# Editing a nanobody against a bacterial anticodon-binding domain-containing protein

Target, an anticodon-binding domain-containing protein from Bacteria: MSGLLDFLLEHYAGKFPVWLAPQQVAVLPISDRFAPYAGEVALKLKQNRVRVQVDERNEKIGKKIREAEMMRIPYMLGVGEKEMHENMLSVRRQGRGDAGILPVADFLKNIVAEISERKSVE

Starting nanobody, numbered sequentially along the chain: QVQLVESGGGLVQTGGSLRLSCAASGRTFSLYTMGWFRQAPGKEREFVSSIDLSSGSTFYANSVKGRFTISRDNAKNTVYLQMNSLKAEDTAVYYCAAKEFSTLLPSDREWYAYWGQGTQVTVSS

Structure prediction before any mutation:
């Protein structure tokens, strides 16, 4: 599998389209107190066949971002206190820095559509 | 990956002005927001101002609103903090900071992944 992963990384210039990525989403709580909310978000994504991980470590958000980038994860979802209380996500797309703040339901709808349409990385 | 370098600090009299600069280098395309925090001796680091790099939206702490102006040079990865009508309570080390997410609360320092070394601002009577 590592040889196939290396081929895909070379072909896509290090940026997977979301439908091909081994891990599609990383949920990044900015502190461990938001891990339950991050887990709820991850559960909803998994229930819709999205490959997702949660970085529950008590680490700085910058390190979590860097490690998710090293893993070539297409989407990073930052969660902090106000995002948790308002059921929102801070969204970052790898390579573009395309940021936004979305309700959980809207992000879920968007990523499921992107996966099912097998869209290229843009 | 991103380096932030502040400049422009110094000694100024009450009522005076200073302009701080922060130059970003490295992987600057990943940054969403740049801003300023400050820390007076014996106090916690507090939010001063921020600017979103795509929208240009600005945010200010109440204690500086109307006196400080944040701006950016669109052609460079540099932000500025124009500080007018300075008061003794503005004395602090001023830190440039940057984050890689848009967030609901721009003042939450835990979101900021990158920090400069700081520049001292001293306001004397």
């Amino acid at each position: 599998m590592s040889g196939l992963l290396d081929f895909l990384l070379e072909h896509y210039a290090g940026k997977f389209p979301v439908w091909l990525a081994p891990q599609q989403v990383a949920v990044l709580p900015i502190s461990d107190r938001f891990a339950p909310y991050a887990g709820e978000v991850a559960l909803k994504l998994k229930q819709n066949r999205v490959r997702v991980q949660v970085d529950e470590r008590n680490e700085k958000i910058g390190k979590k971002i860097r490690e998710a980038e090293m893993m070539r994860i297409p989407y990073m979802l930052g969660v902090g206190e106000k995002e948790m209380h308002e059921n929102m996500l801070s969204v970052r797309r790898q390579g573009r820095g395309d940021a936004g703040i979305l309700p959980v339901a809207d992000f879920l709808k968007n990523i499921v559509a992107e996966i099912s349409e097998r869209k290229s990385v843009e | 990956q991103v380096q932030l370098v502040e400049s422009g600090g110094g000694l100024v009299q009450t009522g005076g002005s200073l302009r701080l600069s922060c130059a970003a280098s490295g992987r600057t395309f990943s940054l969403y927001t740049m801003g300023w925090f400050r820390q007076a001796p014996g106090k916690e680091r507090e939010f001063v101002s921020s600017i979103d790099l795509s929208s240009g939206s600005t945010f200010y702490a109440n204690s500086v609103k109307g006196r400080f102006t944040i701006s950016r040079d669109n052609a460079k990865n540099t932000v500025y903090l124009q500080m007018n009508s300075l008061k003794a309570e503005d004395t602090a080390v001023y830190y440039c900071a940057a984050k890689e997410f848009s967030t609901l609360l721009p003042s939450d320092r835990e979101w900021y992944a990158y920090w400069g070394q700081g520049t001292q601002v001293t306001v004397s009577s």

Every structure and outcome here reflects a computed view of the interface, and none was measured at the bench.

## 1. F101→M

The model suggested that F101→M left affinity about where it was, so the starting nanobody remained the template, the best design so far. In CDR3, F101 lay against target I61, I65, M76, G78, S90 and R92. Methionine gave up target I61 and M76 but reached V91, so a long, flexible hydrophobe could apparently replace the ring.

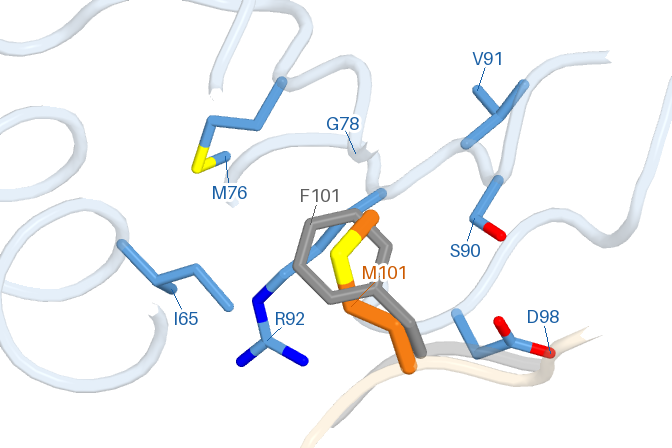
F101→M, with the old side chain gray, the new one orange, and target residues including I65, M76 and V91 blue. Dashes in these pictures mark polar contacts in a single prediction; the description keeps to bonds found in a majority of the models.

## 2. F101→N + S102→H + D108→E

In this binder, F101→N + S102→H + D108→E sharply reduced predicted binding, and no reliable pose emerged. In the template, S102 made a backbone hydrogen bond to target S90, while D108 only grazed target I30. Polar asparagine in the ring's largely hydrophobic site was a plausible culprit, but the edits were not separated.

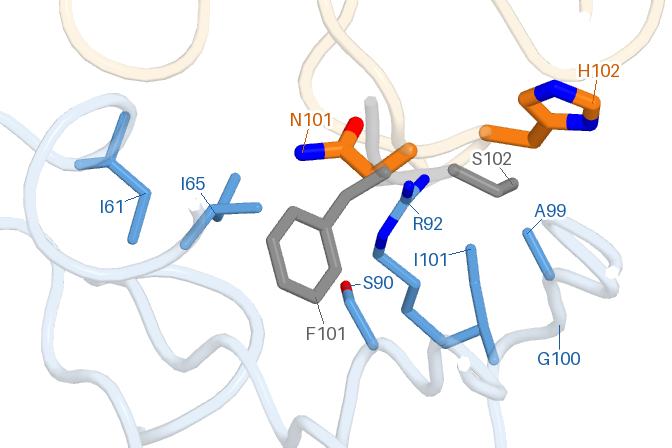
F101→N and S102→H laid onto the template's pose, near target I65, S90 and I101.

## 3. S30→H + W111→Y + Y114→H

For S30→H + W111→Y + Y114→H, computed affinity was far below the template's. W111 had spread across target I30, G78, V79, G80, E83 and S90, a surface that tyrosine may have been too small to cover. Binder S30 had hydrogen-bonded to target R92, and Y114 had brushed target R66. Without a dependable new pose, the blame could not be divided.

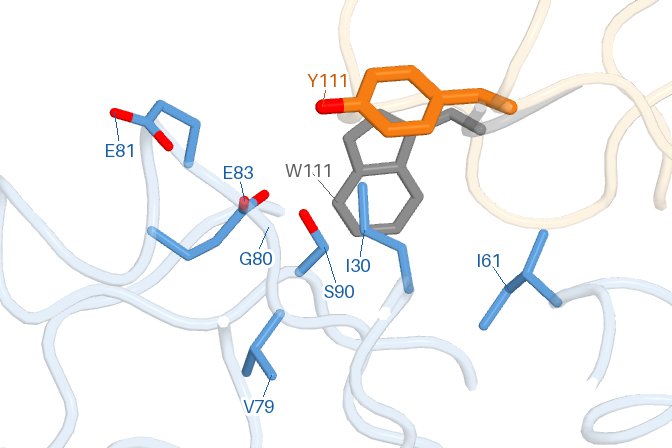
W111→Y beside target I30, V79, G80 and E83.

## 4. F101→Q

The model put affinity much lower with F101→Q and could not place the nanobody with confidence. Glutamine is roughly as long as the tolerated methionine but ends in an amide. That pointed to polarity as the problem, since burying an amide beside target I65 and M76 would cost it hydrogen bonds to water.

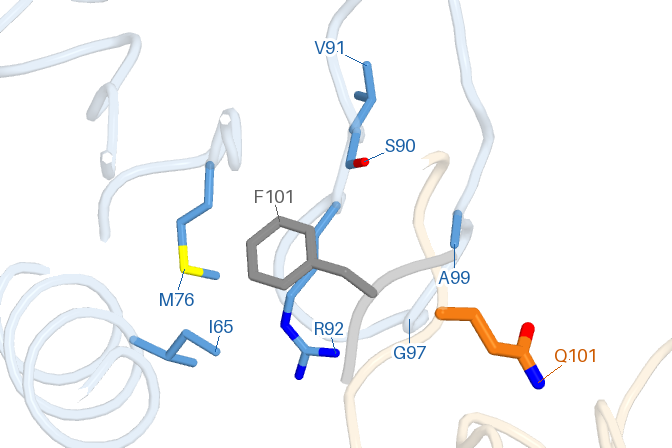
F101→Q superposed on the template's pose, with target I65, M76 and R92.

## 5. F101→A

F101→A cut predicted binding severely and left the pose uncertain. Alanine is nonpolar, but its methyl group could hardly fill the ring's space among target I61, I65 and M76. The site seemed to require bulk as well as hydrophobicity.

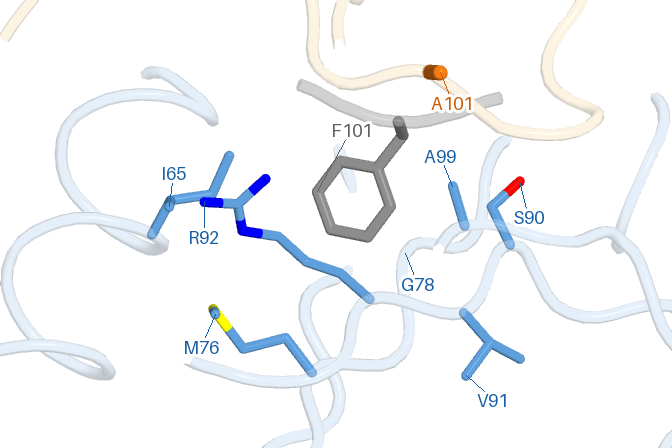
F101→A laid onto the template's pose, among target I65, M76 and G78.

## 6. S30→I + F101→L

With S30→I + F101→L, expected affinity fell far below the template's, and no trustworthy complex was obtained. Binder S30, in CDR1, had met target R92 through a backbone hydrogen bond, which need not depend on the side chain. Branched leucine may have fitted poorly where a flat ring or flexible methionine could lie, though either edit could have been responsible.

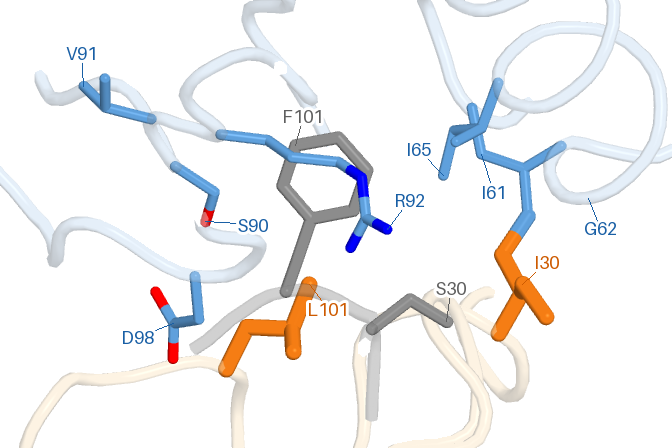
F101→L and S30→I with target I61, I65 and R92.

## 7. T33→S + S102→Q

The model suggested higher affinity for T33→S + S102→Q, and this design became the template. Q102 kept serine's backbone hydrogen bond to target S90 and its packing against target I101, while binder position 33 had no steady contact before or after. Elsewhere, binder L105 met target K82 and W111 gained a hydrogen bond to target E83. A like-charge approach between binder E100 and target E69 disappeared, and another arose between binder E110 and target E81. The gain may have come from CDR3 settling differently, though neither edit could be credited alone.

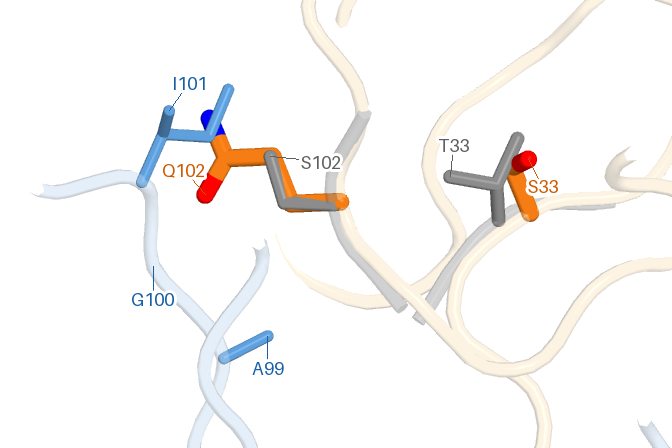
S102→Q and T33→S, shown with target A99, G100 and I101.

## 8. L104→D + E110→Y

In the new template, L104→D + E110→Y greatly weakened predicted binding, leaving no credible pose. L104 had nestled among target K82, E83, E86, M88 and I101, where aspartate would remove hydrophobic surface and bring negative charge near glutamates. Tyrosine would also forfeit the salt bridge from E110 to target R33. Both losses could have mattered.

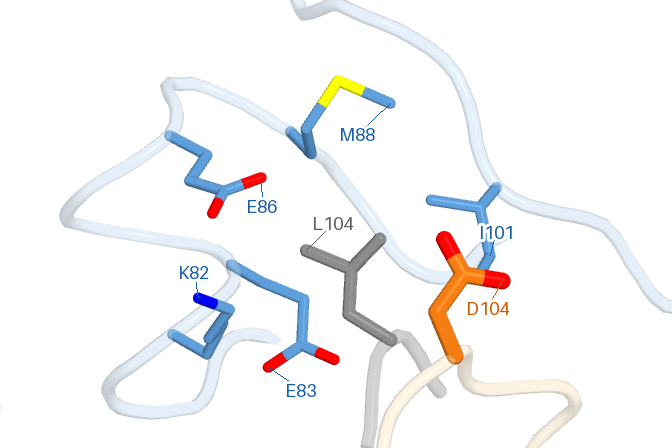
L104→D placed on the template's pose, near target E83, E86 and M88.

## 9. S30→I

For S30→I alone, computed affinity exceeded the template's, and the edit was carried forward. Isoleucine kept the backbone hydrogen bond to target R92 and added no contact of its own, so the benefit looked indirect. Binder E100 gained a salt bridge to that arginine, though it neared target E69 again, and Q102 reached target G100. Binder E110 drew away from target E81, F101 lost target I61, and W111 lost its hydrogen bond to target E83. In hindsight, F101→L was the likelier liability in design 6, although the templates differed.

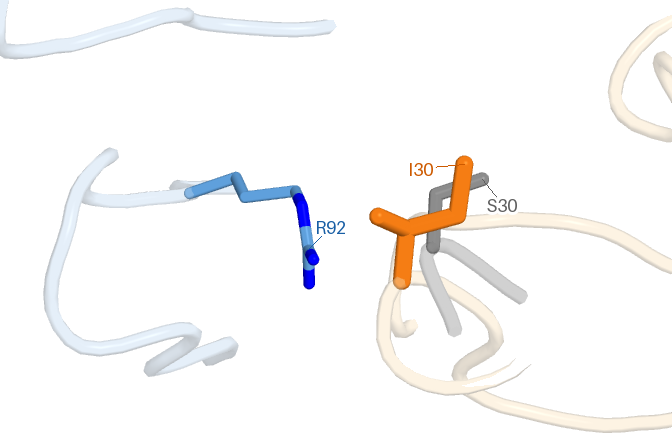
Binder S30→I beside target R92.

## 10. Y32→H + D52→E + R109→E

According to the model, Y32→H + D52→E + R109→E lowered affinity. In CDR1, Y32 had rested on target A99, which the smaller, more polar histidine scarcely reached. Binder Q102 also lost target G100. Binder positions 52, in CDR2, and 109, in CDR3, made no steady contact in either form, so weaker ring packing was the most visible explanation, though an unproven one.

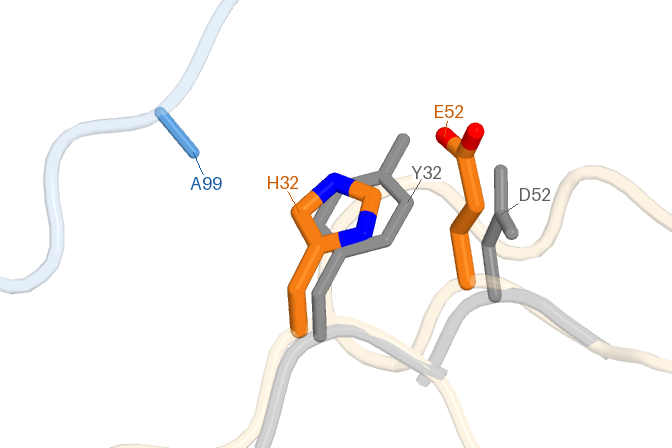
Y32→H and D52→E, shown with target A99.

## 11. L104→P

L104→P reduced predicted binding drastically. Proline still touched target K82, E83 and I101 but lost E86, M88 and the backbone hydrogen bond to E83, consistent with its compact ring and missing amide hydrogen. The disturbance seemed to travel along CDR3, as E110 lost its salt bridge to target R33 and W111 lost target G80.

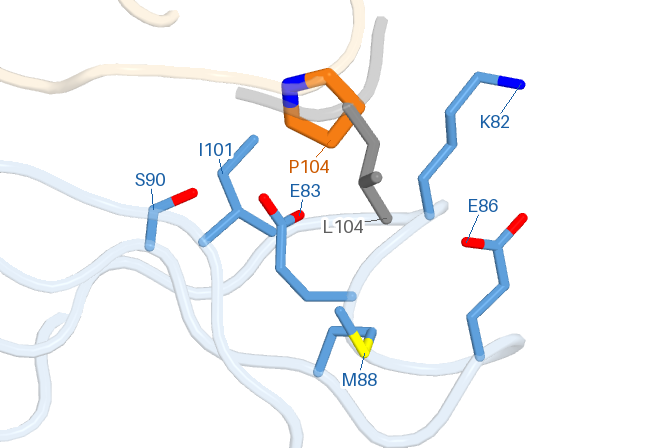
L104→P among target K82, E83, E86 and M88.

## 12. I30→G + E110→D + A113→V

The design with I30→G + E110→D + A113→V had lower modelled affinity than the template. Glycine preserved the backbone bond to target R92, but the shorter D110 lost the salt bridge to target R33 and only skimmed target I30. V113 now pressed against target G62, and target R66 gained a salt bridge from binder E100 and a hydrogen bond from Y114. These additions apparently did not offset the acid's lost reach, or perhaps a looser CDR1.

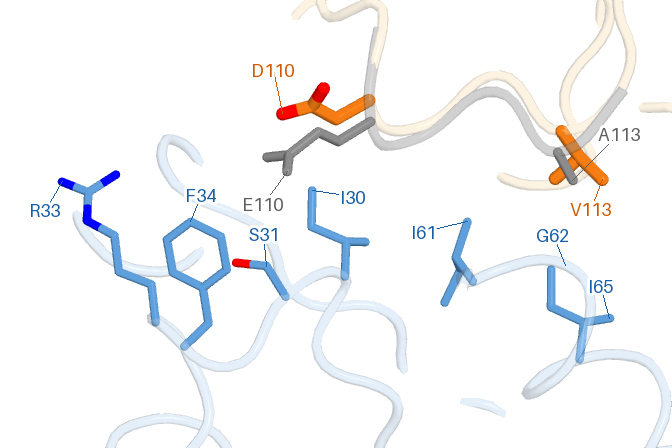
E110→D and A113→V near target I30, R33 and G62.

## 13. Y32→H + D52→E

The model indicated that Y32→H + D52→E left affinity lower than the template's. As in design 10, histidine hardly met target A99 and Q102 lost target G100, while E52 had no steady contact. R109→E was therefore not needed for the decline.

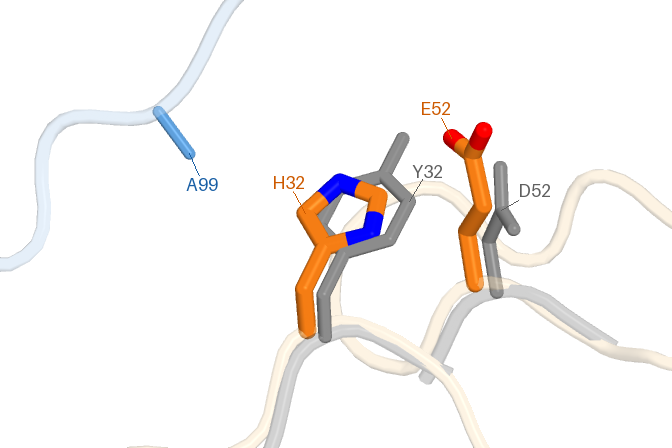
The Y32→H and D52→E pair with target A99.

## 14. T103→Q

In this binder, T103→Q caused a large drop in predicted binding. T103 had only brushed target E83, S90 and I101, and glutamine kept light contact with E83 and I101. Binder F101 gained target L28 and I61, while Q102 lost target G100. These contacts did not explain so large a loss, though a small, β-branched residue may have helped shape CDR3.

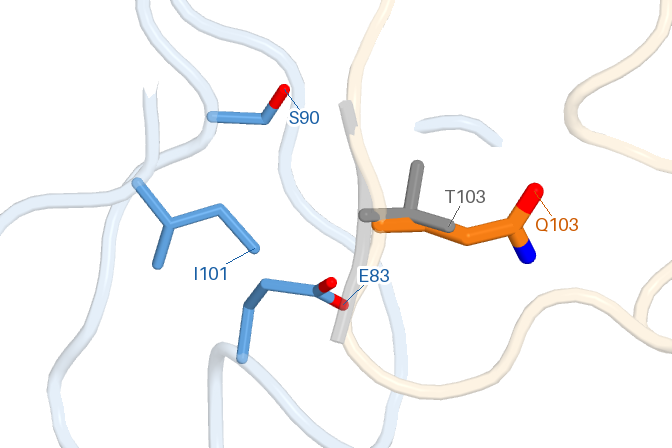
T103→Q beside target E83, S90 and I101.

## 15. E100→Y + L104→V

For E100→Y + L104→V, expected affinity was far lower, and the pose shifted. Y100 still lay against target I65 and R92 but lost the salt bridge and backbone hydrogen bond to R92. V104 kept its backbone bond to target E83 yet fell short of E86 and M88. Binder Q102, E110 and W111 also shed contacts. Any relief from removing an acid near target E69 was evidently outweighed.

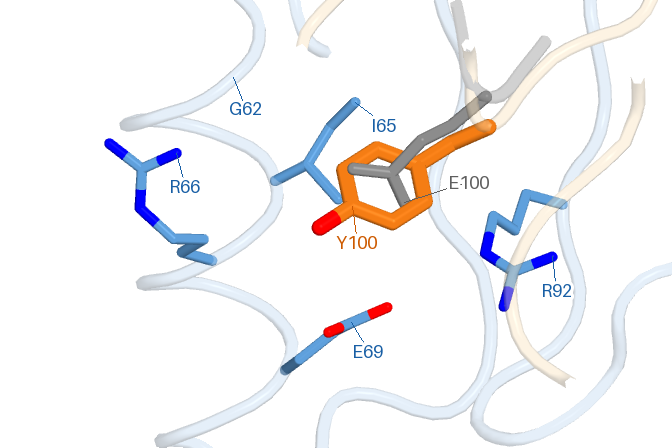
E100→Y near target I65, E69 and R92.

## 16. D52→E + K99→M + R109→E

The model suggested that D52→E + K99→M + R109→E raised affinity, making this the new template. None of these binder positions touched the target steadily, before or after. Nevertheless, F101 regained target I61 and T103 formed a hydrogen bond to target E83, while D108 approached the like-charged target E81 and Q102 lost target G100. Removing positive charges from CDR3 may have adjusted its conformation, but no edit was isolated. The presence of D52→E here made Y32→H the stronger suspect in designs 10 and 13.

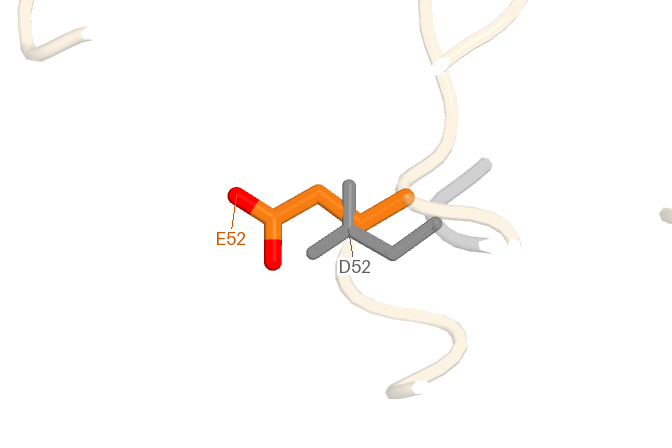
D52→E, with no target residue near enough to be drawn.

## 17. R27→K + T103→R + L104→M

R27→K + T103→R + L104→M steeply reduced predicted binding and gave no reliable pose. Each edit altered an interacting residue: R27 had formed a salt bridge with target E69, T103 had hydrogen-bonded to target E83, and L104 had lain against target M88 and I101. A long side chain at binder position 103 echoed design 14, but any of the edits could have contributed.

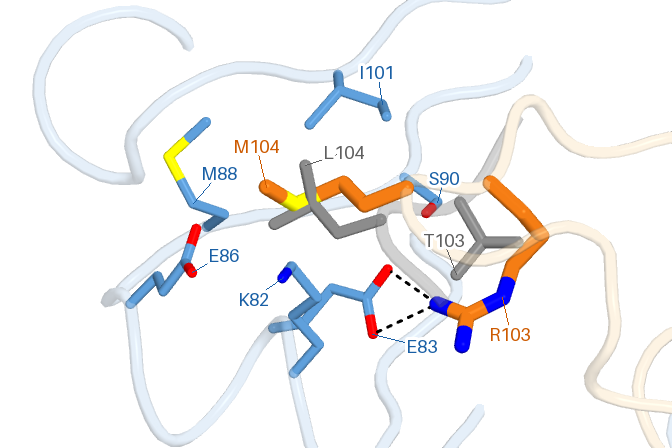
L104→M and T103→R among target E83, M88 and I101.

## What the target wants from a binder

Design 16 was best overall, with predicted binding far better than the start. It carried S30→I + T33→S + D52→E + K99→M + S102→Q + R109→E.

Final sequence: QVQLVESGGGLVQTGGSLRLSCAASGRTFILYSMGWFRQAPGKEREFVSSIELSSGSTFYANSVKGRFTISRDNAKNTVYLQMNSLKAEDTAVYYCAAMEFQTLLPSDEEWYAYWGQGTQVTVSS

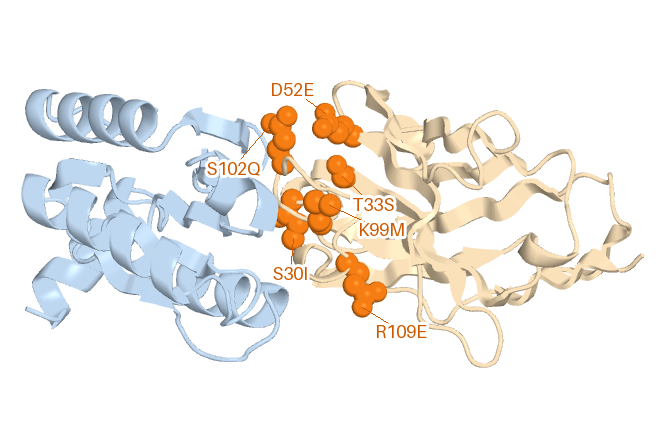
The final complex, with the target pale blue, the binder pale orange and side chains differing from the start as orange spheres.

The predictions favored an interface carried by CDR3. Position 101 needed a large hydrophobe, phenylalanine or methionine, against target I65, G78 and S90. Leucine suited position 104, reaching target M88 while its backbone bonded to target E83. W111 covered the target's G78 to G80 stretch, although its replacement was tested only alongside other edits.

Around that core, the favored binder paired E100 with target R92, D108 and E110 with target R33, and R27 with target E69. It kept Y32 on target A99, Q102 bonded to target S90, and threonine at 103.

The predictions argued against polar or tiny residues at binder position 101, long ones at 103 and proline at 104, and less certainly against leucine at 101 or shorter side chains at 32, 104 and 110. Every predicted gain left F101, L104 and W111 in place and came from editing positions that bonded through the backbone or had no steady target contact.